The target was an ImmA/IrrE family metallo-endopeptidase from Bifidobacterium, possibly a single domain of it.

Target sequence: MTYGQMRGYAASLGVDVCSDNLPDDKQGMYVRSLNLIVIERDTTYRVKRCALAHELVHWEYRDAMCGGVAGMKGERRARLLAASLLVSSAEYAGAEELYDGERLCMASELDVTVQVLDDYRELVLPRFMVV

Starting binder sequence: MREVLDKLRRGVSSRRELQELHREYYRAADDFVEAVERGRLRGPEAAETYREVLEAFEELEREARRFGLRPLRDAIEAAQYAVEAYRRKQ

Predicted complex (target, then binder):
């Protein structure tokens, strides 16, 4: 799914998405009061795609910006679900076989950030390995 | 986008200038997409700018080839994004 296709999908869900410059190296932001996702304008389309997937999870769960345990749980959920959306188990297995688990090559092959690949490994893979 | 297209048509004299024009192309294509998706640009004006997006990419590709290069991936994706956005609004 290209970034442009993902923007079209977001529009069909009724969430507003725009591009702008964000502070502090942020790549995306969900502003619940405005029903708005903001994606960093001056970055690669790989990063934009990953950021939009992450913020769409926050939109789906109506996450407010908050700290503490509640904020940490919401962020962990967004990392989990975004990685699941962006990386299929079949694509992951193919990339792992092709590059023998090398993280940078795998992230490039899957067309995701290294952070998304790491989230997949930490949060998604253990769910498939449960007896 | 017209400004980027005009610069490309005058010819690119260095790799640095080519890199700058990739960035300018990317930004101009993003501006076009945002304007189209928000309804600020439509009808004949949108069609004219869309043509400029496509022509500017062709010139960017031609200039990159003169330096033995391909267009940067993000410029290719920016052009694809513009095509997808324009088609979606037709």
């Amino acid at each position: 799914m290209t970034y442009g296709q993902m923007r079209g999908y977001a529009a069909s869900l009724g969430v507003d998405v725009c591009s702008d410059n964000l502070p502090d190296d942020k790549q995306g932001m969900y502003v619940r009061s405005l029903n708005l996702i903001v994606i960093e304008r001056d970055t690669t389309y790989r990063v934009k795609r990953c950021a939009l997937a992450h913020e769409l999870v926050h939109w789906e769960y109506r996450d407010a910006m908050c700290g503490g345990v509640a904020g940490m749980k919401g962020e962990r959920r967004a990392r989990l679900l975004a990685a699941s959306l962006l990386v299929s188990s079949a694509e992951y297995a193919g990339a792992e076989e092709l590059y023998d688990g090398e993280r940078l090559c795998m992230a490039s092959e899957l067309d995701v950030t290294v952070q998304v690949l790491d989230d997949y490994r930490e949060l998604v893979l253990p769910r498939f390995m449960v007896v | 986008m017209r400004e980027v297209l005009d610069k490309l048509r005058r010819g690119v004299s260095s790799r640095r200038e080519l890199q700058e024009l990739h960035r300018e192309y990317y930004r101009a294509a993003d501006d076009f997409v945002e304007a189209v998706e928000r309804g600020r640009l439509r009808g004949p004006e949108a069609a004219e700018t869309y043509r400029e997006v496509l022509e500017a990419f062709e010139e960017l590709e031609r200039e990159a080839r003169r330096f033995g290069l391909r267009p940067l991936r993000d410029a290719i994706e920016a052009a694809q994004y513009a095509v997808e956005a324009y088609r979606r609004k037709q």

All structures were computed rather than measured, and every effect on binding reflects how favorably a structure prediction judged the interface.

## Glu84→Met

For the Glu84→Met mutant, predicted affinity held steady against the reference, the best design so far and initially the starting binder. Glu84, in the binder's fourth helix, had formed a hydrogen bond with the target's Thr2, whereas methionine only grazed the target's Gly4 and Gln5. The binder's Glu77 also lost both a salt bridge to the target's Arg49 and an unfavorable approach to its Asp111. The hydrogen bond appeared dispensable, but the change brought no advantage and was not kept.

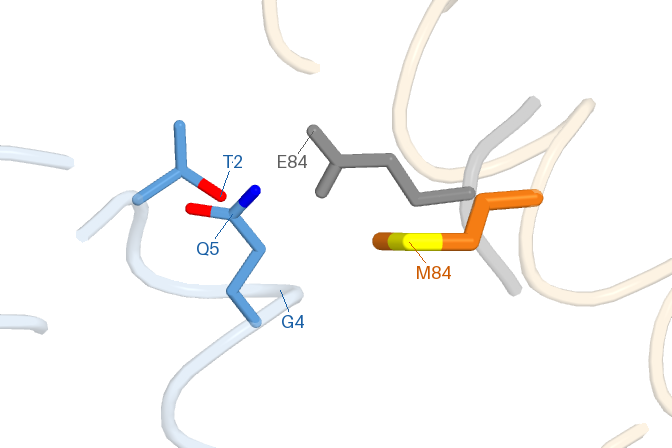
Glu84→Met beside the target's Thr2, Gly4 and Gln5, with the old side chain in gray, the new one in orange and target residues in blue. Each close-up shows one of several predicted models, with close polar atoms joined by dashes; a bond that most other predictions lack is treated as absent in the text.

## Asp30→Ala

Binding was modelled for Asp30→Ala, and the change hurt it. Asp30, in the binder's second helix, had formed a salt bridge with Arg41 in a target loop. Alanine can neither pair with a charge nor accept a side-chain hydrogen bond, so the loss of polar contact was a plausible cause. The mutant could not be placed reliably on the target and was discarded.

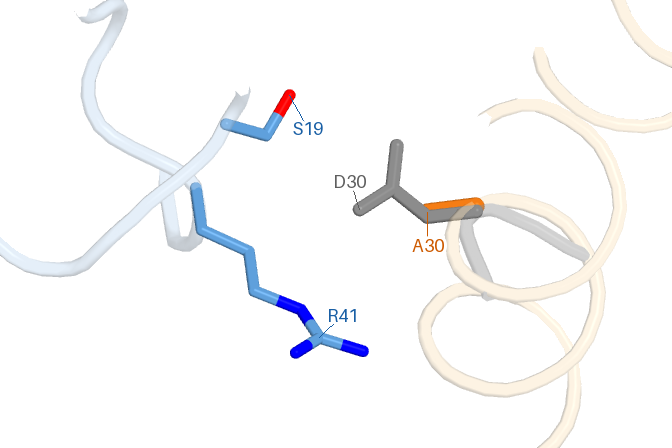
Asp30→Ala near the target's Ser19 and Arg41, with the mutant laid onto the reference pose.

## Asp31→Tyr

The Asp31→Tyr mutant, set against the reference, was predicted to be an equivalent binder. The binder's Asp31 had also paired with the target's Arg41, a salt bridge that neutral tyrosine cannot make. An aromatic ring can lie against an arginine, but the mutant's position was too uncertain to show any such compensation. Aspartate was retained.

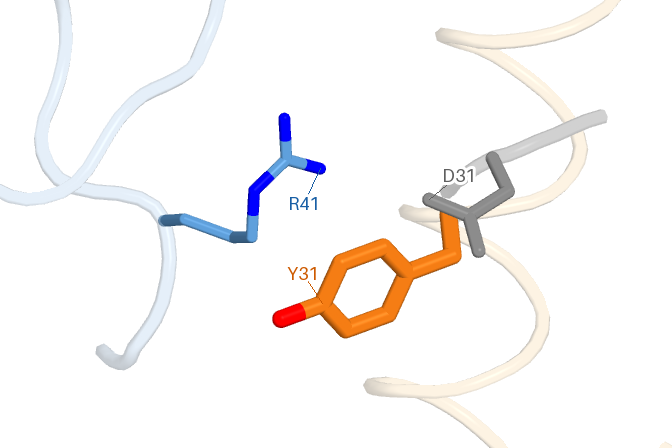
Asp31→Tyr with the target's Arg41.

## Glu37→Phe

Glu37→Phe was expected to make the binder looser than the reference. Glu37, farther along the second helix, had formed a salt bridge with the target's Arg7. Phenylalanine put a bulky, nonpolar ring in place of a carboxylate, which probably suited this positively charged spot less well. No dependable binding arrangement emerged, and the change was dropped.

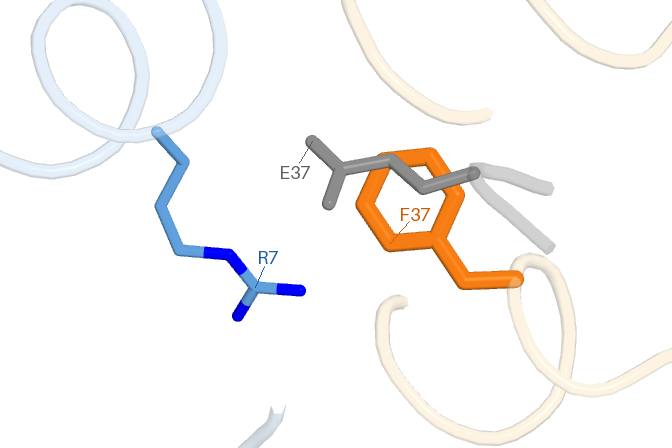
Glu37→Phe with the target's Arg7.

## Glu77→Leu

With Glu77→Leu, the modelled complex seemed more tightly bound. Glu77, in the fourth helix, had rested against the target's Tyr45 and paired with its Arg49, while lying close to the like charge of its Asp111. Leucine kept only the contact with Tyr45. Elsewhere, the binder's Glu34 settled against the target's Ser19, and the binder's Arg38 lost a hydrogen bond to the backbone of the target's Val17.

A hydrophobic side chain beside the tyrosine ring, with no acid near Asp111, was apparently worth more than the salt bridge. This mutant became the reference.

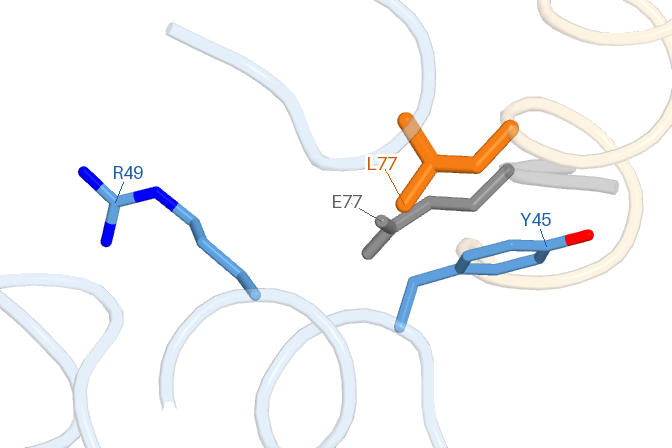
Glu77→Leu with the target's Tyr45 and Arg49.

## Tyr81→Trp

Computationally, the binder carrying Tyr81→Trp bound comparably to the reference. Tyr81, in the fourth helix, had lain against the target's Tyr3, Gly4, Arg7 and Tyr45 and formed a hydrogen bond with Arg7. Tryptophan covered the same residues without that bond. The binder's Asp30 traded its salt bridge with the target's Arg41 for a hydrogen bond to Tyr45, and the binder's Tyr26 lost contact with the target's Thr43 and Tyr45. A broad aromatic surface seemed to be the main requirement, and tyrosine stayed.

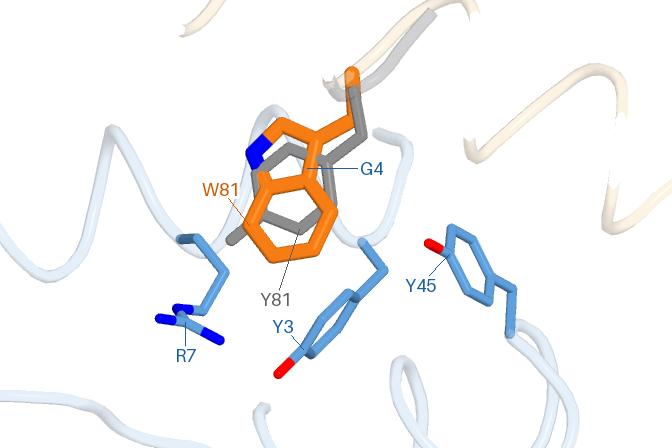
Tyr81→Trp among the target's Tyr3, Gly4, Arg7 and Tyr45.

## Asp31→His

For the Asp31→His mutant, predicted affinity declined sharply. Histidine removed the binder's negative charge opposite the target's Arg41, and the mutant had no well-defined placement. Tyrosine had removed the same charge without an evident penalty, although in an earlier reference, so the missing salt bridge was not a sufficient explanation. The change was rejected.

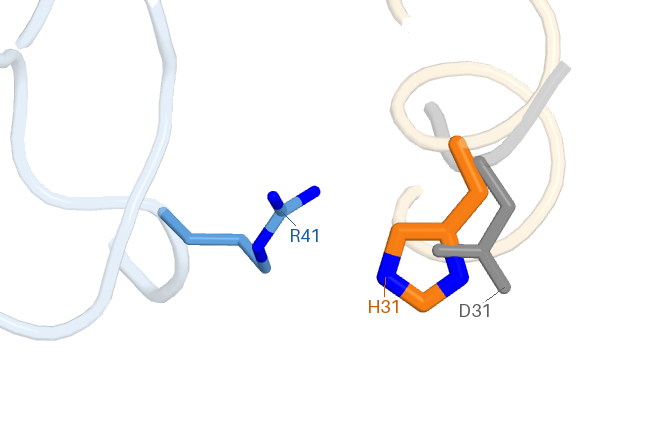
Asp31→His with the target's Arg41.

## Glu37→Val

Binding was computed for Glu37→Val, which weakened it. In this reference the binder's Glu37 made only glancing contact with the target's Arg7, and the valine mutant could not be positioned with confidence. Since a large and a small nonpolar residue had both fared worse, the acid probably contributed even without a close salt bridge. Glutamate was kept.

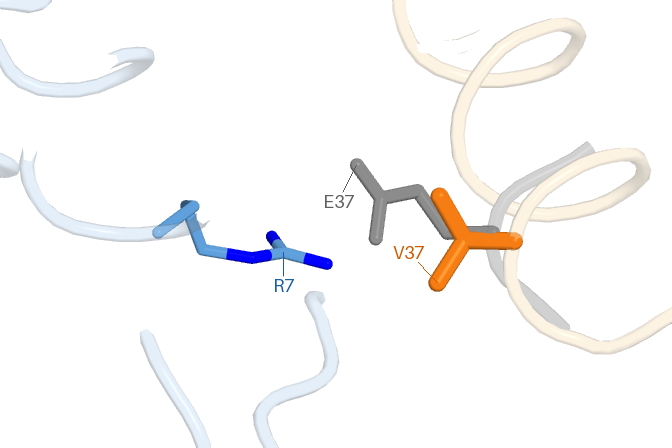
Glu37→Val with the target's Arg7.

## Tyr26→Arg

The Tyr26→Arg mutant was predicted to be a much weaker binder than the reference. Tyr26, in the second helix, had leaned on the target's Tyr45 and formed hydrogen bonds with its Lys48 and the backbone of its Thr43. Arginine removed the ring and introduced a positive charge near the target's Lys48 and Arg41, where repulsion may have occurred. The mutant's placement was unresolved, and it was set aside.

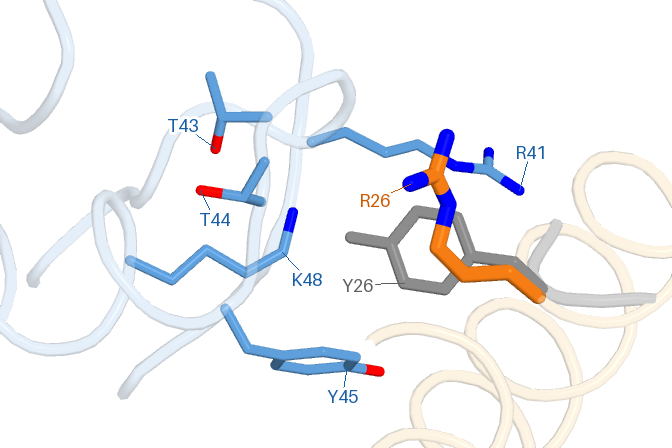
Tyr26→Arg near the target's Arg41, Thr43, Thr44, Tyr45 and Lys48, with the mutant laid onto the reference pose.

## Glu34→Asp

Glu34→Asp made the binder, by prediction, far tighter than the reference. Glu34, in the second helix, had paired with the target's Arg7, touched its Ser19 and formed a hydrogen bond with the Ser19 backbone. Aspartate, shorter by a methylene group, kept the salt bridge and hydrogen bond and lay against the target's Cys18. The binder's Asp30 gained a hydrogen bond to Ser19 while losing its salt bridge to the target's Arg41. The binder's Arg38 parted from the target's Asp16, and the hydrogen bond from the binder's Tyr81 to Arg7 disappeared.

The shorter, less flexible acid may have let the helix sit more snugly against the target strand bearing Cys18 and Ser19. This mutant became the reference.

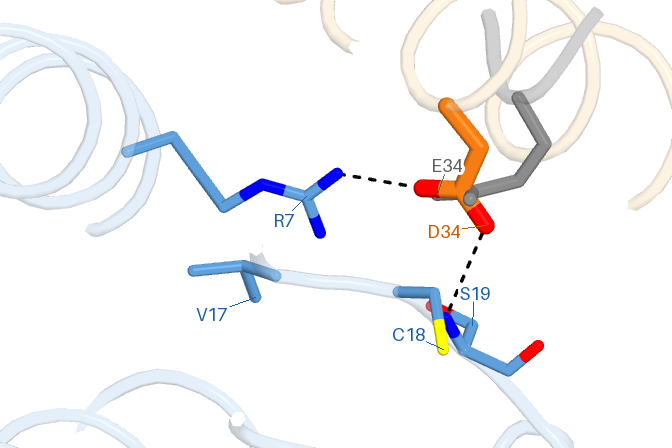
Glu34→Asp with the target's Arg7, Val17, Cys18 and Ser19.

## Leu69→Val

With Leu69→Val, the predicted complex seemed much more loosely bound. Neither residue, in the loop before the binder's fourth helix, made lasting contact with the target. The binder's Tyr26 nevertheless lost its hold on the target's Lys48 and Thr43 backbone. The smaller, branched valine may have altered the binder's internal packing, though the contacts did not establish this. Leucine was retained.

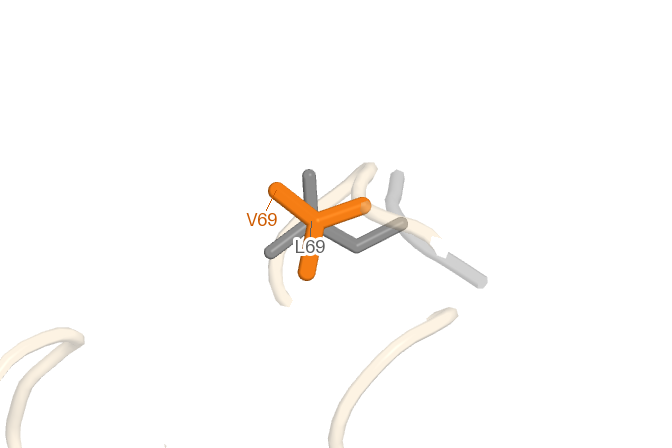
Leu69→Val, with no target residue close enough to be drawn.

## Lys89→Gly

Computationally, the binder carrying Lys89→Gly bound less favorably than the reference. This position, at the end of the fourth helix, had no persistent target contact before or after, so the contacts offered no explanation. Glycine favors helices poorly and may have frayed the turn holding the binder's Arg88, which did reach the target. The change was not adopted.

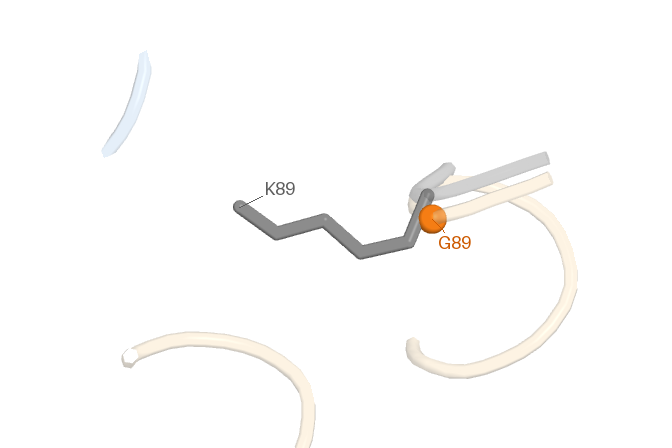
Lys89→Gly, with no target residue near enough to be shown.

## Ala29→Val

For the Ala29→Val mutant, predicted affinity improved. Ala29, in the second helix, had made no regular contact with the target, and valine just reached the target's Tyr45. The larger differences lay nearby. The binder's Asp30 came to rest against the target's Arg41 and recovered that salt bridge, and the binder's Arg27 gained a backbone hydrogen bond to the same arginine. Meanwhile, the binder's Tyr26 lost its contacts with the target's Thr43, Tyr45 and Lys48.

The added bulk seemed to act indirectly, perhaps by adjusting the helix to favor Arg41. This mutant became the reference.

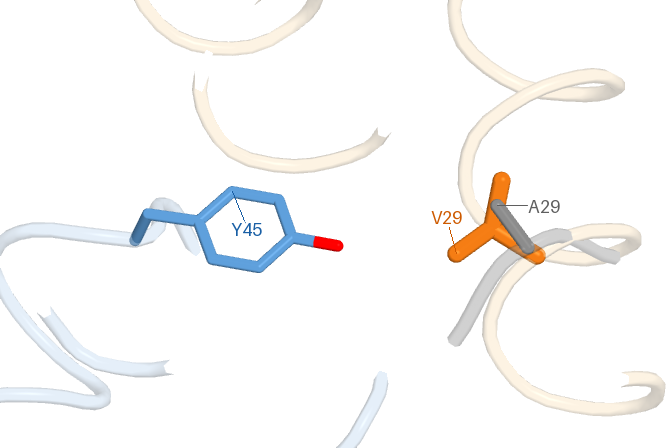
Ala29→Val with the target's Tyr45.

## Tyr81→Trp in the Val29 background

Binding was modelled for Tyr81→Trp in the new reference, and the change neither helped nor hurt. The binder's Tyr81 had regained its hydrogen bond to the target's Arg7, and tryptophan again gave it up while covering the target's Tyr3, Gly4, Arg7 and Tyr45. The binder's Glu84 also lost contact with Gly4. The repeated result suggested that coverage mattered more than the hydroxyl group. Tyrosine remained.

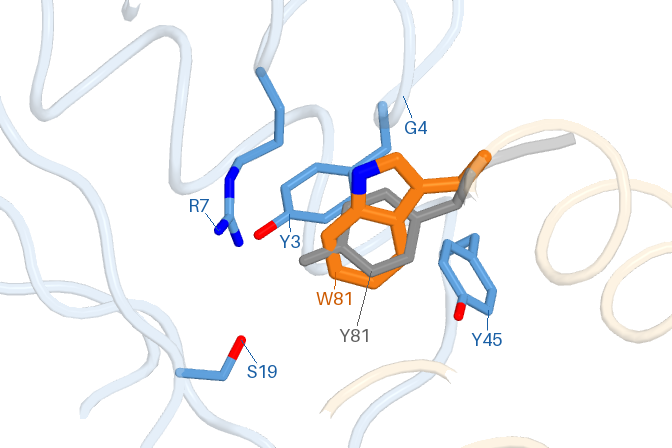
Tyr81→Trp among the target's Tyr3, Gly4, Arg7, Ser19 and Tyr45.

## His22→Met

The His22→Met mutant, compared with the reference, was computed to be a far weaker binder. Neither side chain, in the second helix, touched the target consistently, yet the binder shifted its position on the target. Histidine may have helped to maintain the original arrangement, but no direct contact accounted for the effect. The change was discarded.

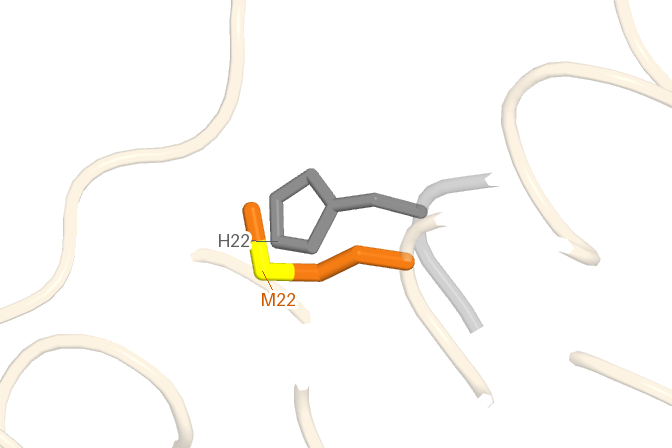
His22→Met, with the reference binder laid onto the mutant's pose and no target residue close enough to be drawn.

## Tyr81→His

Tyr81→His was predicted to leave the binder much looser than the reference. Tyrosine had spanned the target's Tyr3, Gly4, Arg7 and Tyr45, whereas the histidine mutant yielded no trustworthy pose. Because tryptophan had been tolerated without the hydrogen bond to Arg7, the likelier problem was that the small, polar imidazole could not cover this patch. The reference was unchanged.

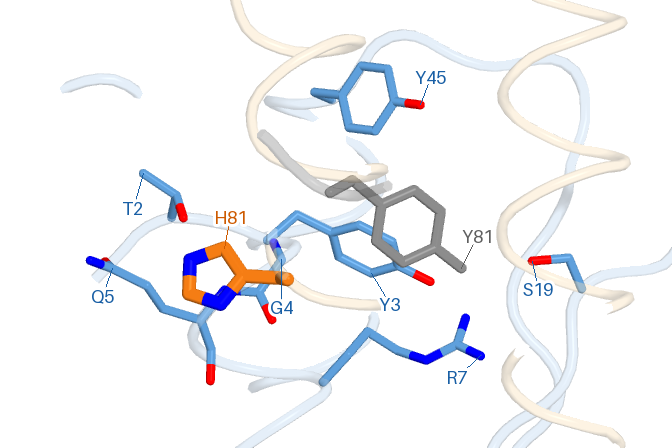
Tyr81→His near the target's Thr2, Tyr3, Gly4, Gln5, Arg7, Ser19 and Tyr45, with the mutant laid onto the reference pose.

## Ser13→Arg

With Ser13→Arg, the modelled complex seemed just as tightly bound. The position lay in a binder loop away from the interface, and neither residue engaged the target. The long, charged side chain was presumably accommodated in solvent, and serine was kept.

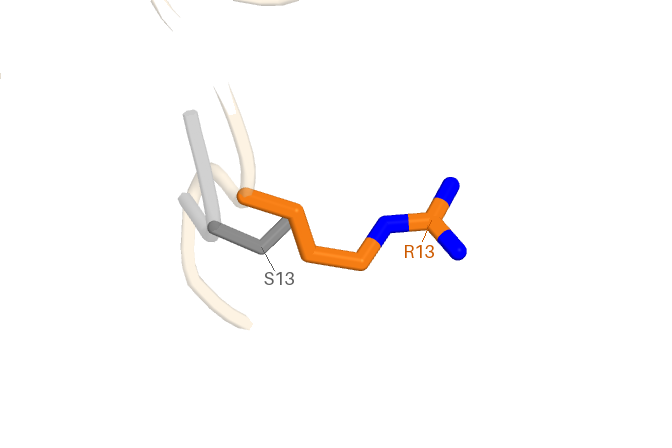
Ser13→Arg, with no target residue within drawing range.

## Arg88→Lys

Computationally, the binder carrying Arg88→Lys bound far less favorably than the reference. Arg88, near the end of the fourth helix, had lain against the target's Gly8. Lysine only brushed the target's Gly8 and Ala11, while the binder's Arg73 gained contact with the target's Asp111. As the charge was conserved, shape was the likelier cause: a flat guanidinium group can cover the helix surface exposed at a glycine better than a slender lysine can. Arginine was retained.

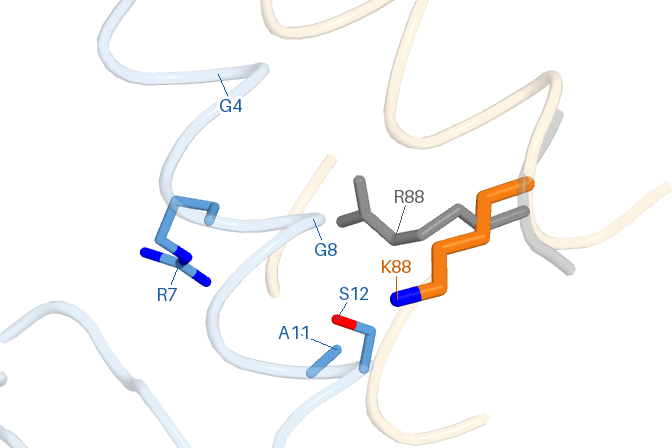
Arg88→Lys with the target's Gly4, Arg7, Gly8, Ala11 and Ser12.

## Pro71→Asp

For the Pro71→Asp mutant, predicted affinity fell steeply. Pro71, in the loop leading into the fourth helix, had made no sustained target contact, and the mutant could not be reliably placed. Proline restricts the backbone and may have helped to position that helix, although the contacts could not confirm this. The change was rejected.

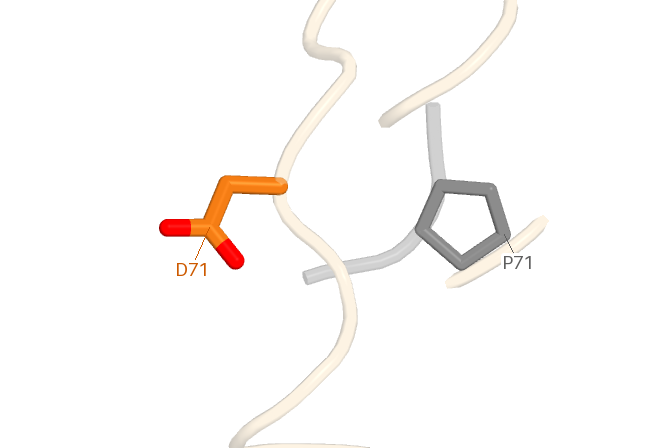
Pro71→Asp, with the mutant laid onto the reference pose and no target residue close enough to be drawn.

## The resulting binder and the target's preferences

The best design carried Ala29→Val + Glu34→Asp + Glu77→Leu. It was predicted to bind far better than the starting binder, with a confidently modelled interface.

Final binder sequence: MREVLDKLRRGVSSRRELQELHREYYRAVDDFVDAVERGRLRGPEAAETYREVLEAFEELEREARRFGLRPLRDAILAAQYAVEAYRRKQ

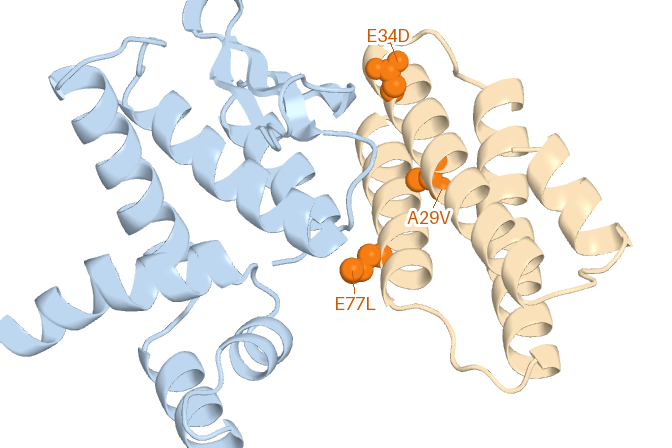
The final complex, with the target in pale blue, the binder in pale orange and the side chains that differ from the start as orange spheres.

The predictions favored a fourth helix that covered the target's Tyr45 and N-terminal helix. This called for leucine rather than glutamate at binder position 77, a large aromatic residue at 81 (tyrosine or tryptophan, but not histidine), and arginine rather than lysine at 88, against the target's Gly8. The binder's Asp74 and Ala78 also met Tyr45, and its Arg73 paired with the target's Asp111, although these positions were never varied.

On the second helix, the predictions favored acids facing the target's arginines: Asp30 and, less clearly, Asp31 toward Arg41, and Glu37 toward Arg7. The binder's Arg27 added a salt bridge to the target's Asp42. Valine was preferred to alanine at binder position 29. The shorter acid at 34 gave the largest predicted gain, although its own contacts were not evident in the final model.

The predictions argued against stripping the acid from binder positions 30 and 37, and against histidine at 31 or arginine at 26. They also favored keeping the binder's His22, Leu69, Pro71 and Lys89, where each replacement tried weakened modelled binding even though none of these residues made steady contact with the target.